# A minibinder against the UBX domain of mouse TUG

A tyrosine stands out from a β-strand in the UBX domain of mouse TUG (Tether containing UBX domain for GLUT4), offering a partner both an aromatic face and a hydroxyl. This domain is the target of a 93-residue minibinder. All structures and binding effects described here are computed, not measured.

Target sequence: ERYPKVALRVLFPDRYILQGFFRPSETVGDLRDFVRSHLGNPELSFYLFIAPPKMVLDDHTLTLFQANLFPAALVHF

Starting binder: HRRAAVVMDDGREREYELEEEGGRVLVTFRSTERPPSAPSGEDREVEGSREIDPDREPELLRAAEAVLDAAAAGDARAARRAERRFVSLAIRR

Predicted complex (target, then binder):
């Protein structure tokens, strides 16, 4: 296997799209840190989810692989 | 169609693009970044984009143009400040 990367595309409600490439061993917490660092207001409270079915990414200790985001996922803000 | 890039304090390039198509405007931001806790210090590619309706979102369009103006002037800090303001407007609910 070569350079396993996770392509995560974060969809915002108002058509803003933020994409980043991650390692599968990074965590949901790392994904949240990435999203927060790209917000205009880093103090904004938010949650992320995938669908379907709708599943909120609320366990920040899960790796992206464990969260079923490998090798690519569309994540909703 | 406008395109500009700046070199940030850490030497990384940040590229901005504003493209008009069919009465819409697409703004794209591209860069790399180092994840804060990356074991190897490996860079991550990042892209942000937003499609703008100029008739309905004139404020957002002006914010996008401010980013391109600052980047074209070579002022990386001003471009990043303008970008954060743009994102703040773009994500407002």
């Amino acid at each position: 296997e070569r350079y396993p990367k996770v392509a995560l595309r974060v969809l915002f409600p108002d058509r803003y799209i933020l994409q980043g490439f991650f390692r599968p061993s990074e965590t949901v917490g790392d994904l949240r840190d990435f999203v927060r660092s790209h917000l205009g207001n880093p103090e904004l409270s938010f949650y992320l989810f995938i669908a379907p079915p709708k599943m909120v990414l609320d366990d920040h200790t899960l790796t992206l692989f464990q969260a079923n985001l490998f090798p690519a996922a569309l994540v909703h803000f | 169609h406008r395109r500009a890039a700046v070199v940030m304090d850490d030497g990384r390039e940040r590229e901005y693009e504003l493209e008009e198509e069919g009465g819409r405007v697409l703004v794209t931001f591209r860069s790399t970044e180092r994840p804060p806790s990356a074991p190897s210090g490996e860079d991550r590619e990042v892209e942000g984009s937003r499609e703008i309706d100029p008739d309905r979102e004139p404020e957002l369009l002006r914010a996008a143009e401010a980013v391109l103006d600052a980047a074209a002037a070579g002022d990386a800090r001003a471009a990043r400040r303008a970008e954060r303001r743009f994102v703040s407007l773009a994500i407002r609910r």

The binder's fourth strand pairs with the backbone of target Ile17, Gln19 and Phe21, while its second helix reaches target Phe12 and that tyrosine, Tyr16. Each variant is made from the best design so far, the incumbent. Residues belong to the binder unless assigned to the target.

## 1. R50Y/E57W/R84N/R92K

Arg50 lies against target Asp14, Arg15 and Tyr16, and Glu57 pairs with target Arg15; Arg84 and Arg92 are peripheral. Compared with the starting design, this variant is predicted to reduce affinity. Tyr50 keeps the arginine's contacts, but Trp57 loses the salt bridge, a possible cost even though Glu51 takes it over.

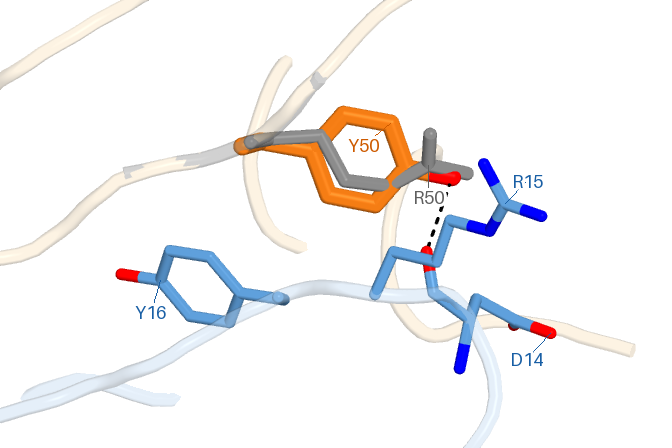
R50Y beside target Asp14, Arg15 and Tyr16, with the old side chain gray, the new orange and target residues blue. Only one of the repeated predictions is pictured each time, with dashes for its possible hydrogen bonds; the text counts only contacts that most of the models share.

## 2. S49T

Ser49 hydrogen-bonds to target Ile17, backbone to backbone. The modelled effect is probably no real difference in affinity, and the incumbent stays. Thr49 keeps the bond, which needs no particular side chain.

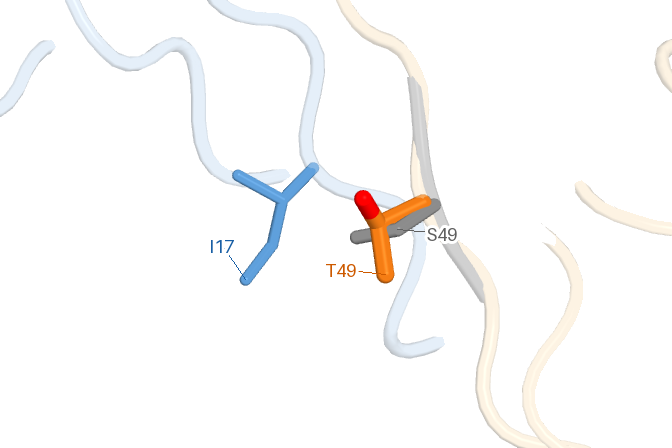
S49T beside target Ile17.

## 3. E42R

Glu42, in a loop, grazes target Arg23. The binder with E42R is a slightly stronger predicted hit and becomes the incumbent. Arg42 rests on target Tyr3, and Ser37 gains a hydrogen bond to target Glu26. Arginine's flat, cationic tip suits aromatic rings, which may explain the gain.

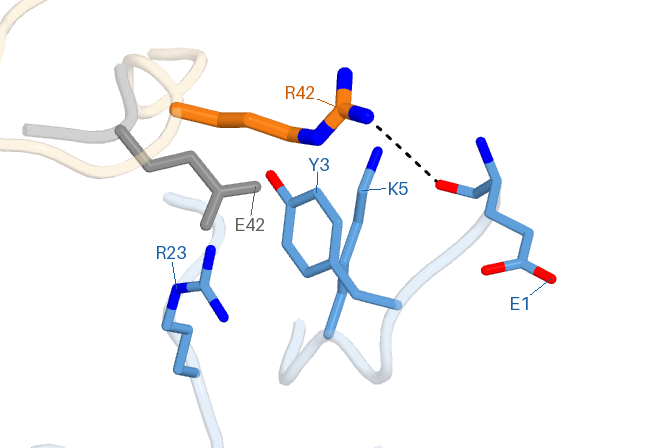
E42R among target Glu1, Tyr3, Lys5 and Arg23.

## 4. R50W/R92K

Arg50 hydrogen-bonds to the backbone of target Asp14, a residue Arg92 only brushes. When these replacements are modelled, the complex is greatly destabilized. Trp50 touches only target Tyr16, and Ile91 loses that ring. The bulky indole may disturb local packing, outweighing Lys92's new salt bridge to target Asp14.

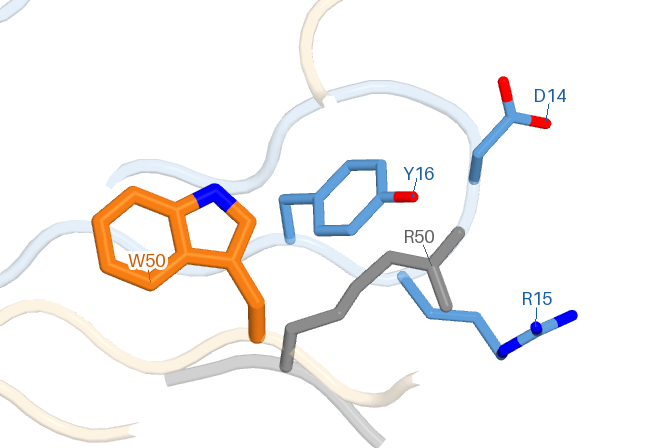
R50W beside target Asp14, Arg15 and Tyr16.

## 5. D9I/I91L

Asp9, on the first strand, has no steady target contact; helical Ile91 meets target Phe12 and Tyr16. Affinity is estimated to be slightly higher than the incumbent's, and both replacements carry forward. Ile9 stays out of contact, while Leu91 meets the same rings, perhaps with a better fit.

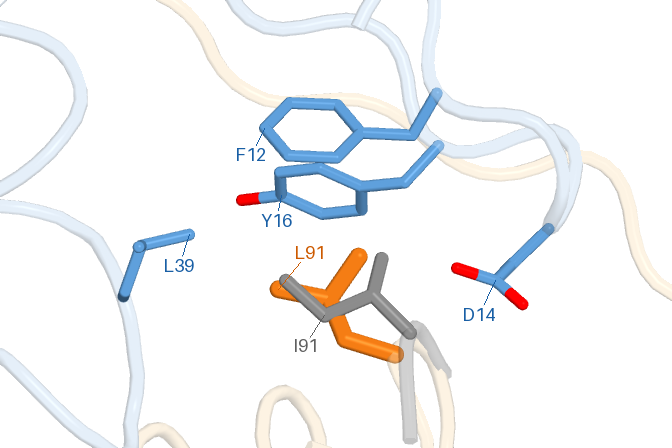
I91L among target Phe12, Asp14, Tyr16 and Leu39.

## 6. F29W/V46L/G48M/R50D

Phe29 and Gly48 skim target Tyr16, Val46 touches target Phe34, and Arg50 bonds to target Asp14. The combination is predicted to reduce affinity. Met48 reaches the tyrosine and Leu46 keeps the phenylalanine, but Trp29 finds no partner and Asp50 loses the bond. A carboxylate near target Asp14 may be unfavorable.

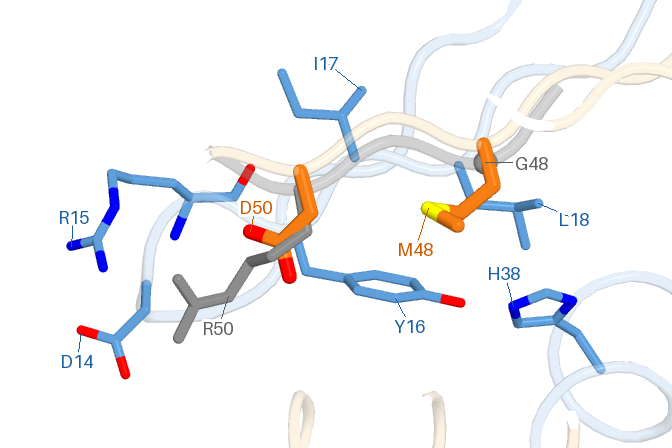
R50D/G48M beside target Asp14 through Leu18 and His38.

## 7. S37N/R42E/V46Y/L91Y

Ser37, Arg42 and Val46 contact target Glu26, Tyr3 and Phe34 respectively; Leu91 meets target Phe12 and Tyr16. The prediction reads as a probable loss of affinity. Both new tyrosines reach target His38, but Asn37 disengages and Glu42 trades target Tyr3 for target Arg23. The loop changes may outweigh the broader aromatic contact.

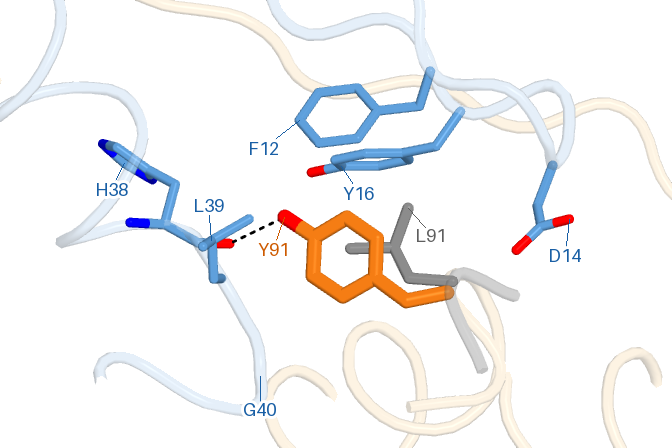
L91Y among target Phe12, Tyr16, His38, Leu39 and Gly40.

## 8. R44T

Arg44, on the pairing strand, lies across target Phe21, Phe22 and Phe34, bonds to the backbone of the first, and forms a salt bridge with target Glu26. The binder with R44T is a far weaker predicted hit. Thr44 scarcely reaches target Phe21, and appears too short to replace either arginine's packing or its polar bonds.

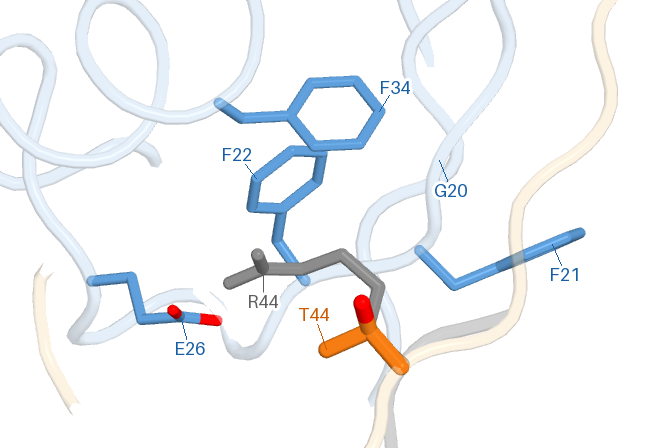
R44T among target Gly20, Phe21, Phe22, Glu26 and Phe34.

## 9. S31R/S49T

Ser31 has no steady target partner, and Ser49 pairs with target Ile17. The modelled complex is essentially unaffected, so neither replacement is kept. Thr49 preserves the pairing and Arg31 grazes target His38. Glu33 loses target Phe34 and His38, suggesting that those contacts are dispensable here.

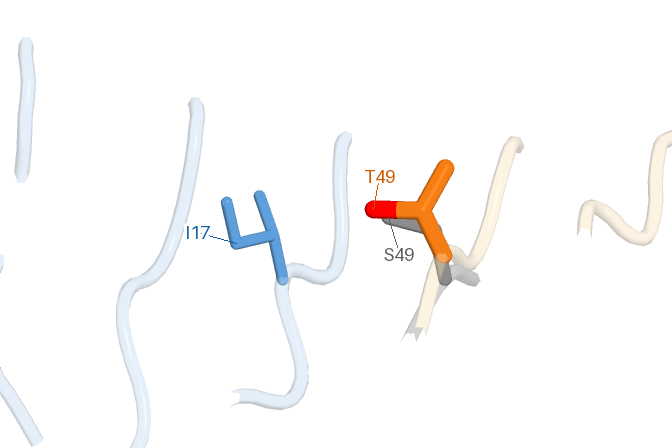
S49T beside target Ile17.

## 10. R42A/E45V/V46I/E47W

Arg42 and Val46 touch target Tyr3 and Phe34, while Glu45 and Glu47 pair with target Phe21 and Gln19. Estimated affinity is far below the incumbent's. The pairing survives, and Trp47 adds contact with target Arg9 and Ile17. Ala42 loses the tyrosine, but the contacts do not explain so large a drop.

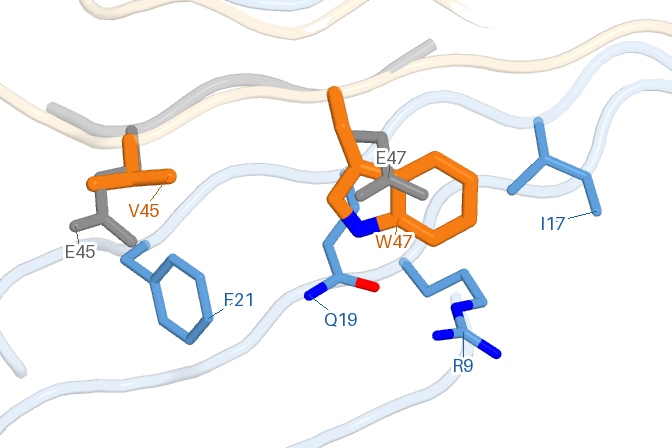
E47W/E45V beside target Arg9, Ile17, Gln19 and Phe21.

## 11. S49T

Ser49 still pairs with target Ile17 in the present incumbent. The replacement is predicted to preserve affinity and is not adopted. Thr49 makes the same backbone bond, so its extra methyl again seems immaterial.

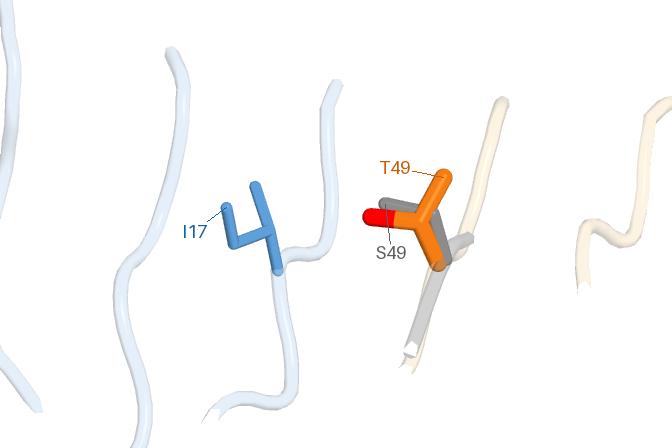
S49T beside target Ile17.

## 12. E33R/E47W/S49T/E57D

Glu33 contacts target Phe34 and His38, Glu47 and Ser49 pair with the target strand, and Glu57 bridges to target Arg15. The computed verdict is probably a large loss of affinity. No reliable bound arrangement emerges, so contacts cannot explain it. E47W now features in two large losses, though never alone.

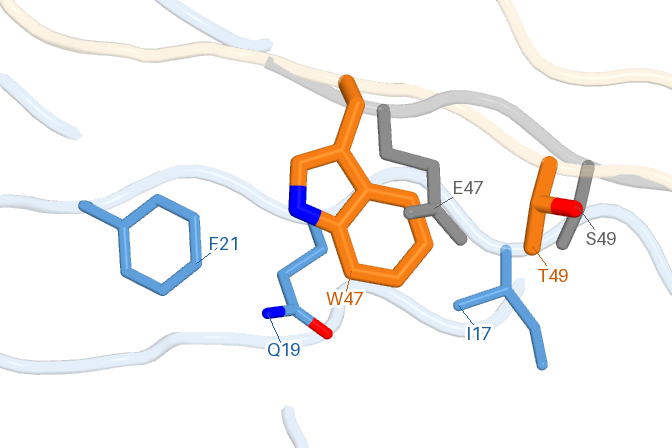
E47W/S49T with target Ile17, Gln19 and Phe21.

## 13. L91I

Leu91 sits against target Phe12 and Tyr16. The reverted binder is a slightly weaker predicted hit. Ile91 keeps both rings and adds target Leu39, while neighboring Arg93 loses target Asp14 and Phe77. This supports leucine as the source of variant 5's gain, perhaps because helices accommodate it better than β-branched isoleucine.

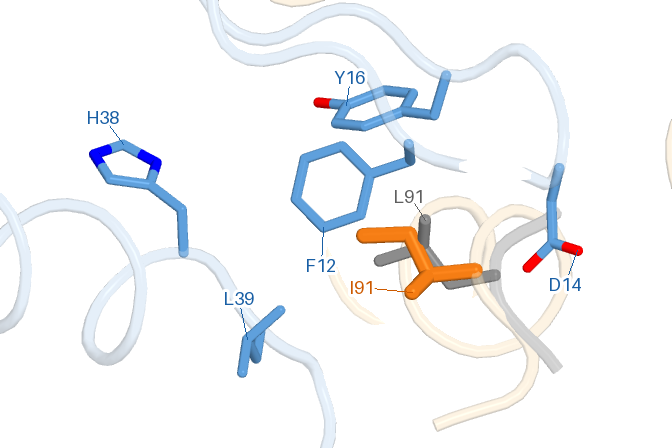
L91I among target Phe12, Asp14, Tyr16, His38 and Leu39.

## 14. R42E/L91I

Arg42 rests on target Tyr3, and Leu91 on target Phe12 and Tyr16. When both reversions are modelled, the complex is destabilized. Ile91 keeps the rings, and Glu42 bonds to target Tyr3 and Arg23. These contacts do not explain the loss, but it agrees with undoing two small gains.

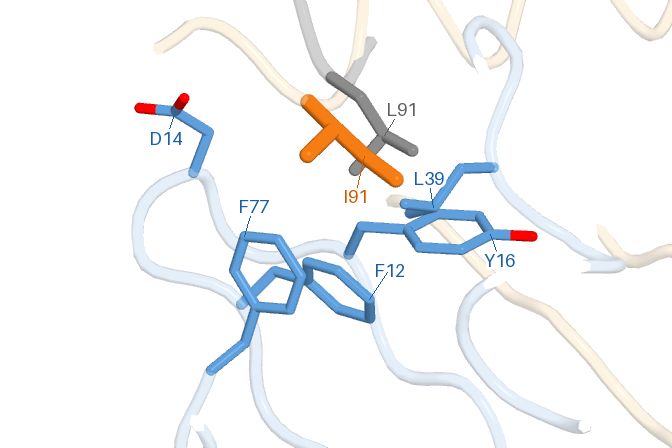
L91I among target Phe12, Asp14, Tyr16, Leu39 and Phe77.

## 15. R50I/E51Y

Arg50 bonds to target Asp14 and lies along target Arg15 and Tyr16; Glu51 hardly reaches target Arg15. Affinity is estimated to be lower than the incumbent's. Ile50 retains the packing, but its hydrocarbon side chain cannot hydrogen-bond, a plausible cost. Tyr51 remains marginal.

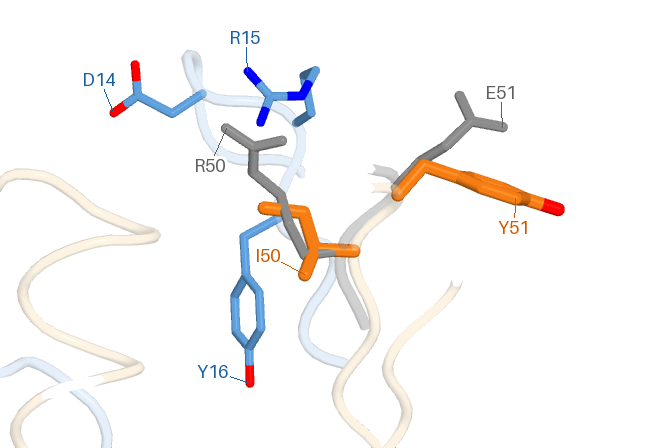
R50I/E51Y beside target Asp14, Arg15 and Tyr16.

## 16. R42L/G48D

Arg42 touches target Tyr3, while Gly48 skims target Tyr16, Ile17 and Leu18. The pair of replacements is predicted to reduce affinity. Leu42 shifts to target Arg23, and Asp48 hydrogen-bonds to target Tyr16. That bond may not repay stripping water from a carboxylate in largely nonpolar surroundings.

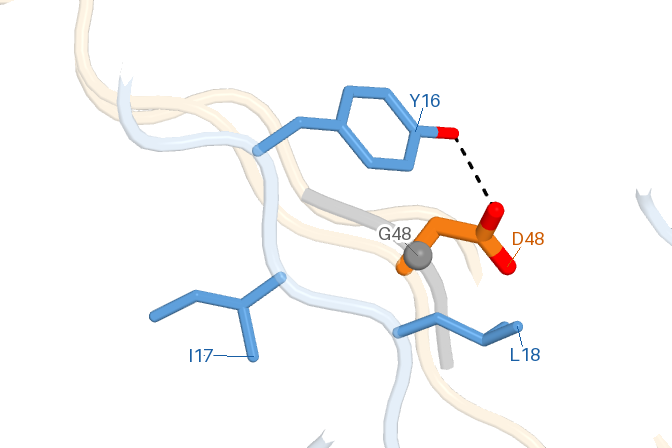
G48D beside target Tyr16, Ile17 and Leu18.

## 17. E15R/G48I/S49T/R84E

Gly48 offers the target strand no side chain, Ser49 pairs with target Ile17, and Glu15 and Arg84 lack steady target contacts. The prediction reads as a probable large gain in affinity, and all four replacements carry forward.

Ile48 nestles against target Tyr16 and Leu18, Ala90 joins it on the tyrosine, and Leu91 reaches target Leu39. Filling a hydrophobic gap is the likeliest explanation, since S49T alone is neutral and Arg15 and Glu84 of the binder remain out of contact. No variant isolates G48I, however.

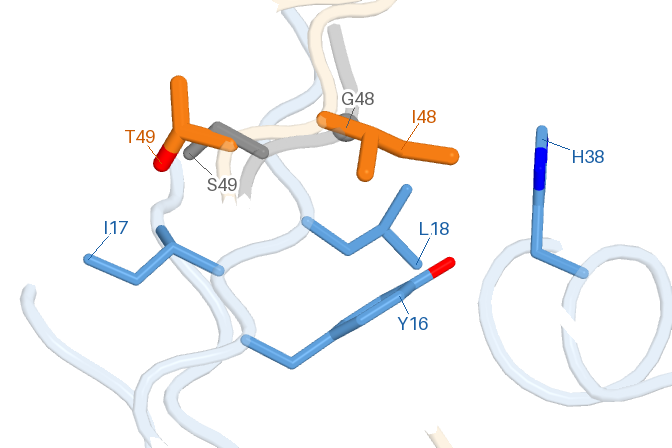
G48I/S49T among target Tyr16, Ile17, Leu18 and His38.

## 18. R44Y/R50P

Arg44 engages target Phe21, Phe22, Glu26 and Phe34; Arg50 engages target Asp14 and Tyr16. This binder is a far weaker predicted hit than the incumbent. It cannot be placed reliably on the target. Tyrosine lacks the charge for the salt bridge, and proline may distort the pairing strand.

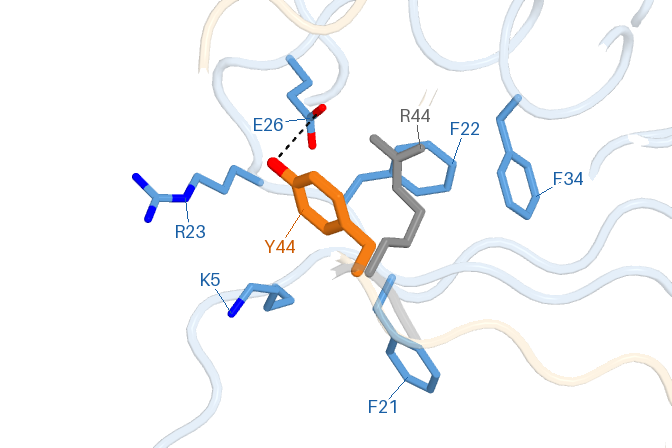
R44Y with target Phe21, Phe22, Glu26 and Phe34.

## What the target wants

The best design is variant 17, which carries D9I/E15R/E42R/G48I/S49T/R84E/I91L. It has a confidently modelled interface and is predicted to bind far better than the start.

Final binder: HRRAAVVMIDGRERRYELEEEGGRVLVTFRSTERPPSAPSGRDREVEITREIDPDREPELLRAAEAVLDAAAAGDARAARRAEERFVSLALRR

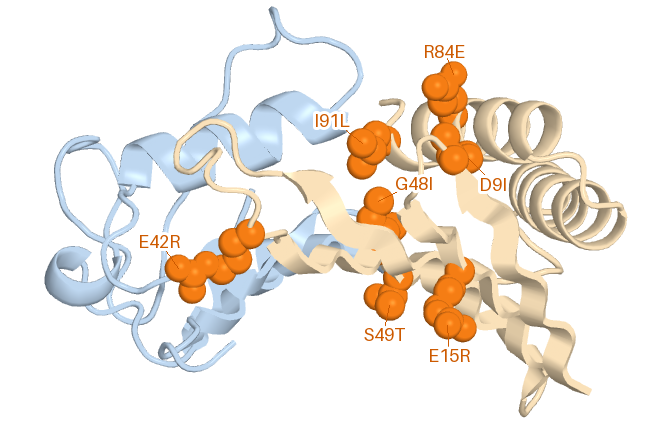
The final complex, with the target pale blue, the binder pale orange and side chains that differ from the start as orange spheres.

The predictions favor a strand whose positions 45, 47 and 49 pair with target Phe21, Gln19 and Ile17, with serine or threonine equally acceptable at 49. Arg44 is the clearest anchor, combining reach across the target's phenylalanines with a charge for target Glu26. Around target Tyr16 they favor aliphatic packing, from Leu91 and apparently Ile48. Arg42 near target Tyr3 adds a little.

They argue against shortening Arg44 and, less certainly because the replacements come in groups, against replacing Arg50 or introducing aspartate at 48 or tryptophan at 47. Extra contact alone is a poor guide: every variant that adds an aromatic side chain is predicted to bind more weakly.